Student: Which surface of the target, a DUF4351 domain-containing protein from a Poribacteria bacterium, does this 74-residue minibinder cover?

Target: MQESPFFQHYIQEAKAEAKEQGLKEGIEQGIEQGERRGMIESIITLLGVQFKTDAVHALKPALESIDDMQDLKQVLLTVPQSDSLEAFMQSLNR

Starting binder: EEEAAEAAELEEEIERLERETREVVQRAGNPEYRTIFRLFTPYLRRIHRHPGGRRRLIRVLREFLRFLRRELRQ

Tutor: A mostly helical patch. Binder helices 2 and 3 lie over the target's nonpolar A55, A58, L59, P61, A62, L85, M89 and L92, bordered by polar T53, S65, D67 and E86. All structures and binding outcomes here are computed, and none is measured.

Student: The starting binder is our baseline. What do L44Q, R46N, R56N and E63I do in round 1?

Tutor: Predicted binding is weaker. In the baseline, L44 touches target A62, R46 hydrogen-bonds to the target's L92 backbone, R56 pairs with target D67, and E63 rests on target P61. The variant cannot be placed reliably, so its contacts are unknown, but asparagine may be too short to replace the arginines.

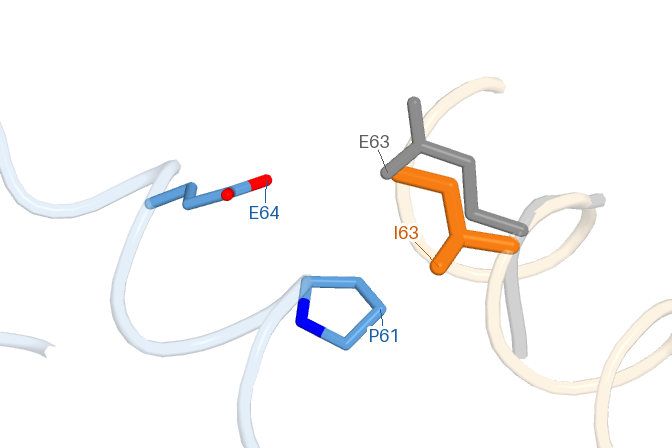
E63I overlaid on the baseline pose, with the old side chain gray, the new one orange, and target P61 and E64 blue. Only one of the repeated predictions is pictured each time, with dashes for its possible hydrogen bonds; the text counts only contacts that most of the models share.

Student: And F40M with Y43D in round 2?

Tutor: That is a poorer predicted binder. Originally F40 meets target L59, A62 and M89, while Y43 lies against target L92. No dependable pose emerges, though a charged aspartate plausibly suits this greasy surface less than a ring does.

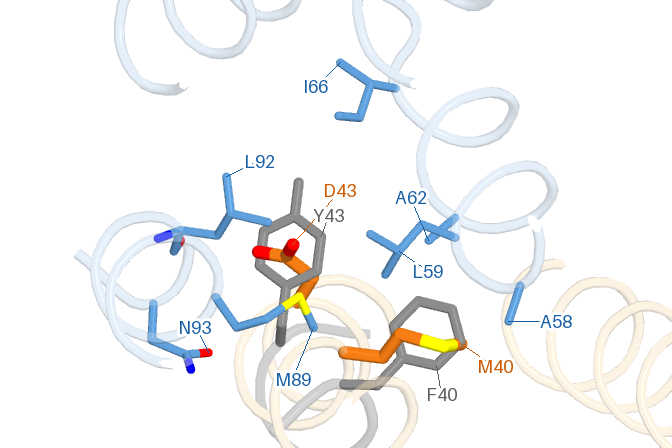
F40M and Y43D overlaid on the baseline pose, near target L59, A62, M89 and L92.

Student: What about R46L and E63M in round 3?

Tutor: The pair is computed to be unfavorable. Leucine's side chain cannot donate R46's hydrogen bond to the target's L92 backbone, which may matter. With the new arrangement uncertain, methionine's effect near target P61 is unknown.

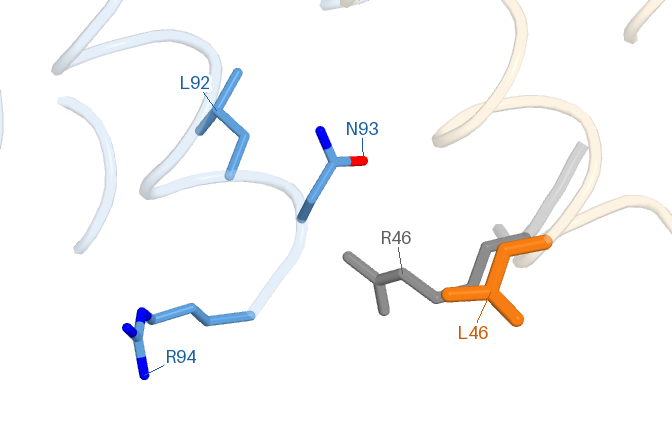
R46L overlaid on the baseline pose, beside target L92, N93 and R94.

Student: How does round 4 go, with Y33E, R38K, L39F and F40S?

Tutor: Predicted binding is weaker. The baseline has Y33 on target A55, R38 paired with target E86, and both L39 and F40 on target M89. Glutamate and serine probably strip away nonpolar packing, but there is no trustworthy pose to confirm it.

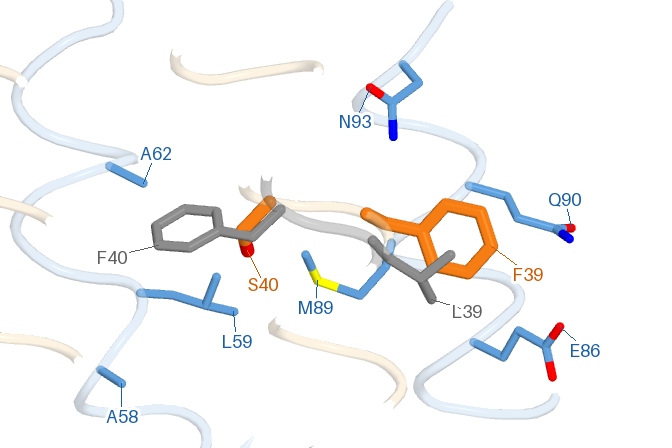
L39F and F40S with target L59, A62, E86 and M89.

Student: Round 5 combines F40M and E63G. What happens?

Tutor: Predicted binding is much stronger, and this becomes the baseline. M40 keeps the contacts with target L59 and M89, though here it loses A62. E63 sat on target P61 near the like-charged target E64, whereas G63 only grazes the proline. A flexible methionine may fit better, and removing the acid may relieve repulsion. Neither mutation is isolated, and earlier combinations carrying M40 or removing that acid fare poorly.

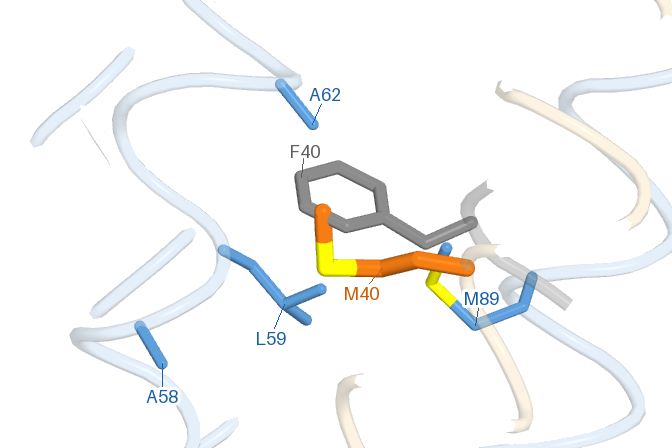
F40M among target A58, L59, A62 and M89.

Student: What follows from L39F and M40F in round 6?

Tutor: A far poorer predicted binder. Binder position 39 loses target L85 while gaining Q90 and a backbone hydrogen bond to N93, and F40 regains target A62. These contacts don't explain the drop, although two adjacent rings might crowd the interface.

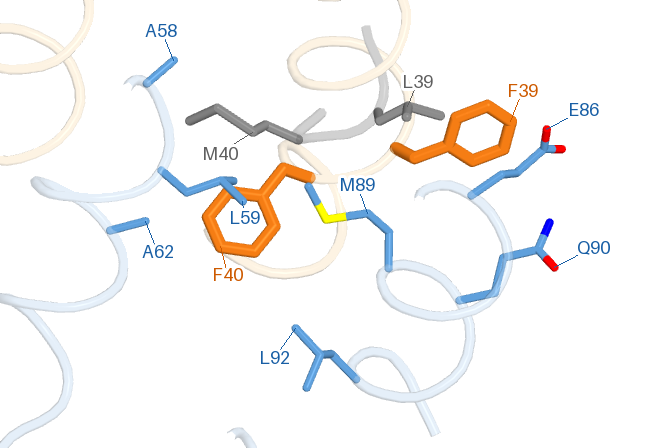
L39F and M40F with target L59, A62, E86, M89 and Q90.

Student: And round 7, with E32L, Y43D, V60A and F64W?

Tutor: Predicted binding is much weaker. The mutations remove the side chains that hydrogen-bond to target T53 and S65, binder E32 and Y43 respectively. They also shrink V60, on target P61 and A62, and enlarge F64, on target A58. Without a settled pose, the cause stays open.

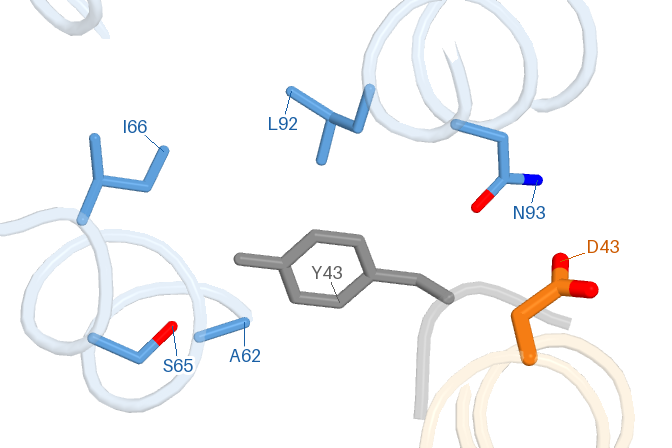
Y43D overlaid on the baseline pose, near target A62, S65, L92 and N93.

Student: Round 8 brings E32Y, Y43R, I47V and V60A. How do they fare?

Tutor: They are computed to be highly unfavorable. I47 only skims target S65, so losing E32's bond to target T53 or Y43's ring against target L92 seems a likelier cause. The variant's own contacts are unresolved.

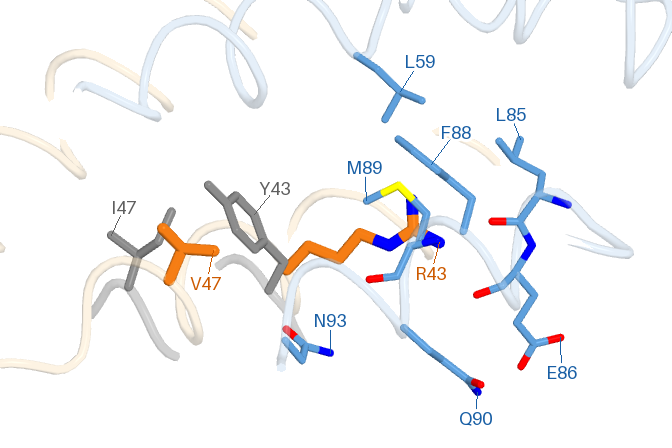
Y43R and I47V overlaid on the baseline pose, with target L59, L85, M89 and N93.

Student: What do I14V and E71A do in round 9?

Tutor: Predicted binding is essentially unchanged, and the baseline stays. Neither position, in binder helices 1 and 3 respectively, touches the target consistently before or after, which probably explains the tolerance.

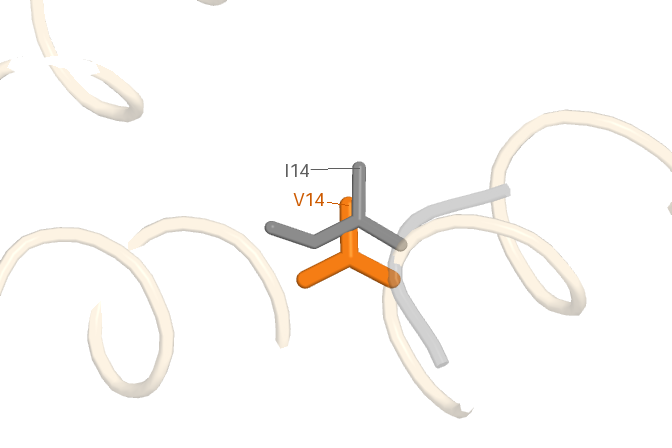
I14V, with no target residue near enough to draw.

Student: And E32S with I36F in round 10?

Tutor: The result is a much poorer predicted binder. I36 nestles among target A55, L59 and L85, where a ring may be too bulky, and serine may not reach target T53 as E32 does. Both are inferences, since the variant has no reliable placement.

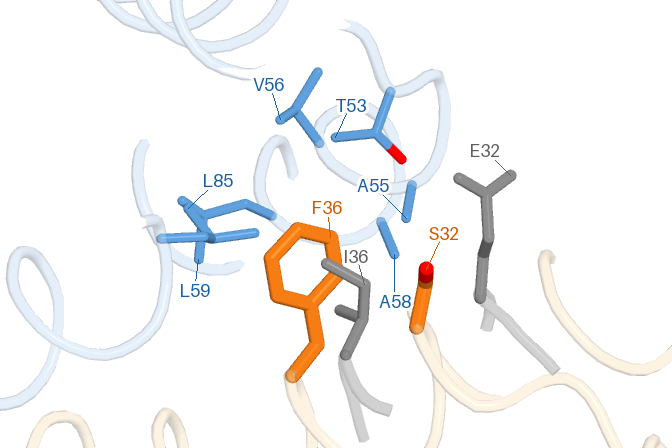
I36F and E32S with target T53, A55, L59 and L85.

Student: How about round 11, E32K and M40I?

Tutor: Predicted binding is far weaker. Lysine reverses the charge beside target T53, and branched isoleucine may not settle against target L59 and M89 as methionine does. The modelled complex is too uncertain to tell.

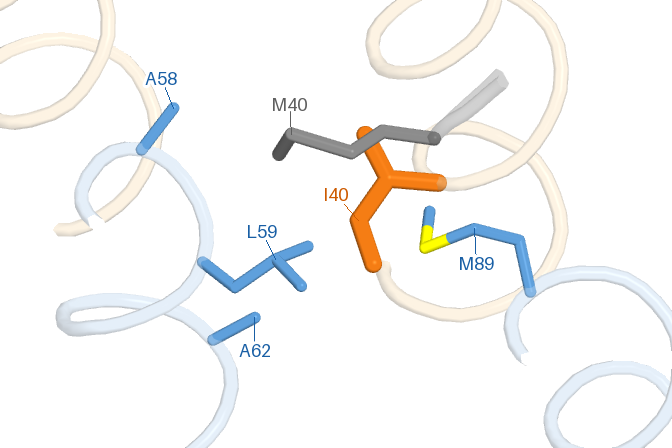
M40I with target A58, L59, A62 and M89.

Student: Round 12 has L39Q, Y43F, V60I and G63R. What is the outcome?

Tutor: The set is computed to be strongly unfavorable. Glutamine puts a polar group where L39 meets target L85 and M89, and phenylalanine lacks the hydroxyl for Y43's bond to target S65. The other two add bulk near target P61. Any could contribute, and no clear pose separates them.

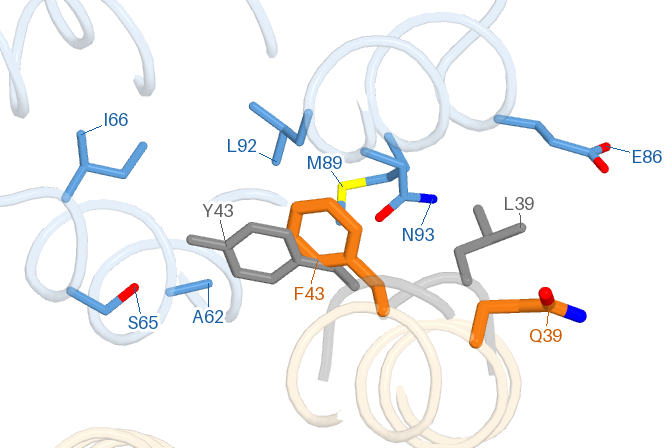
Y43F and L39Q overlaid on the baseline pose, near target S65, E86, M89 and L92.

Student: What comes of Y33F, R56K, V60A and F67I in round 13?

Tutor: A better predicted binder, so all four join the baseline. F33 keeps target A55 and adds A58. K56 retains the salt bridge to target D67 but gives up the bond to the S65 backbone. A60 eases away from target P61 and A62, while I67 reaches target P61 as well as H57 and A58. Binder L39 also gains a backbone hydrogen bond to target N93. The smaller side chains may let the helices seat better, but the credit is shared, and V60A also appears in two unfavorable sets.

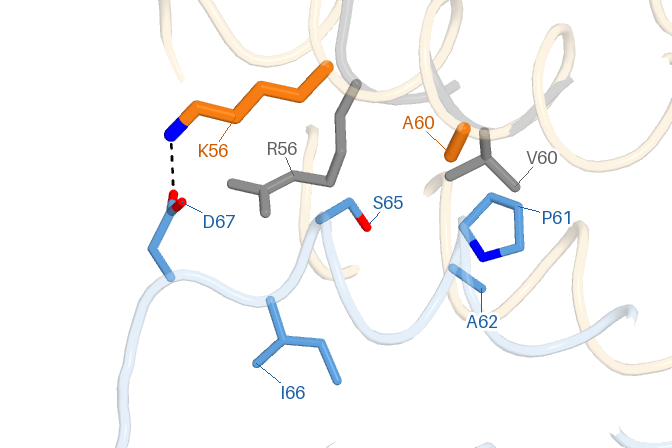
R56K and V60A with target P61, A62, S65 and D67.

Student: And T35L, I36V, A60E and E71G in round 14?

Tutor: Predicted binding is much weaker. In this baseline T35 touches target E86, and E71 hydrogen-bonds to target H57, which glycine cannot replicate. Valine may underfill I36's site, and glutamate brings charge near target P61 and A62. How the variant would sit is unclear.

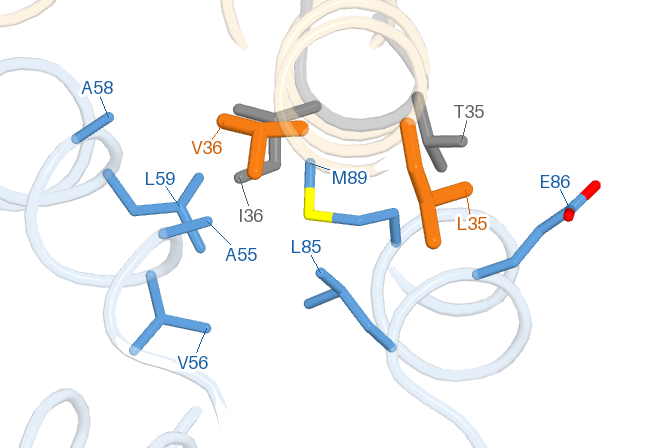
I36V and T35L overlaid on the baseline pose, near target A55, L59, L85 and E86.

Student: What about T35Q and I67Y in round 15?

Tutor: Together they make a far poorer predicted binder. Tyrosine may be too large for I67's place against target H57, A58 and P61, though phenylalanine sat there earlier. Glutamine could instead disturb the contact with target E86. No firm pose decides between them.

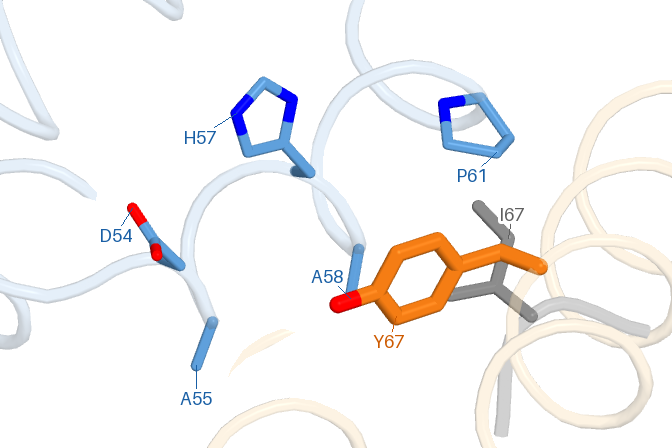
I67Y with target H57, A58 and P61.

Student: How do I36W and R46H fare in round 16?

Tutor: They are computed to be very unfavorable. Tryptophan probably overfills the space by target A55, L59 and L85, and histidine may fall short of the target's L92 backbone. The new contacts cannot be assigned.

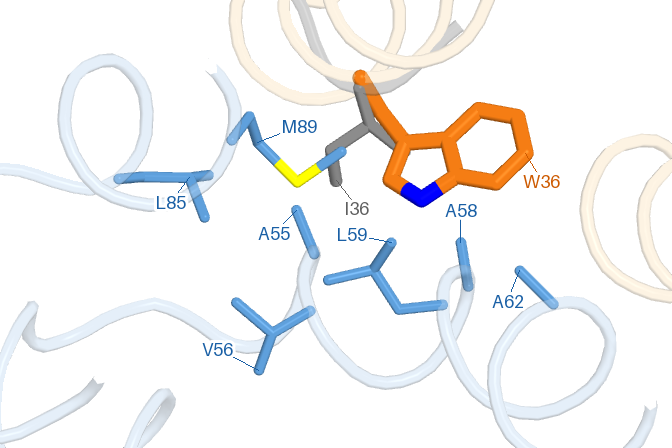
I36W overlaid on the baseline pose, among target A55, L59, L85 and M89.

Student: And round 17, with E32D, Y43F, I47L and H48M?

Tutor: Predicted binding is far weaker. D32 still bonds to target T53 and adds L85, F43 keeps tyrosine's contacts with target I66, L92 and N93, and L47 leans on target S65. However, M48 loses histidine's hydrogen bond and packing with S65, and binder K56 stops packing against target D67. Those losses at the polar edge may be responsible.

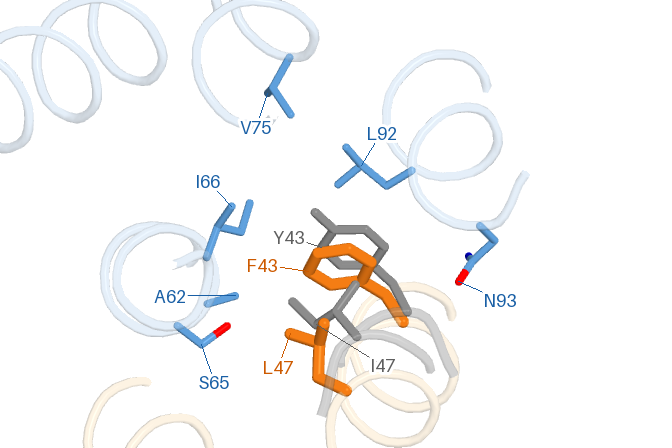
Y43F and I47L with target S65, I66, L92 and N93.

Student: Which design is best overall?

Tutor: The round 13 design, a far better predicted binder than the start, carrying Y33F, F40M, R56K, V60A, E63G and F67I.

Its sequence: EEEAAEAAELEEEIERLERETREVVQRAGNPEFRTIFRLMTPYLRRIHRHPGGRRKLIRALRGFLRILRRELRQ

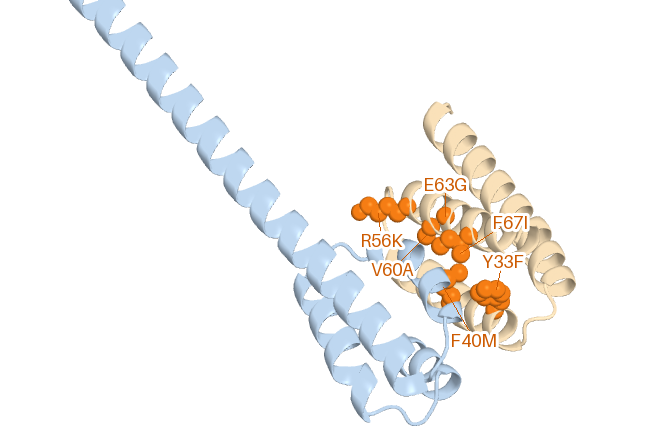
The whole final complex, with the target pale blue, the binder pale orange and side chains that differ from the start as orange spheres.

Student: So what does this target want from a binder?

Tutor: The predictions favor a nonpolar core of moderate bulk on binder helix 2, with I36, L39 and M40 covering target L59, A62, L85 and M89, flanked by rings at 33 and 43. On helix 3 they favor small residues at 60 and 63 near target P61, with F64 and I67 over target A58.

Around that core, the favored design keeps polar partners: binder E32 for target T53, H48 for target S65, R46 for the target's L92 backbone, and positive R38 and K56 for the target's acidic E86 and D67. Because the mutations come in groups, each single preference is tentative. Still, the predictions argue against aromatic bulk at binder positions 36 and 39, polar replacements in the core, charge at 43 or 60, and giving up the hydrogen bonds around the rim.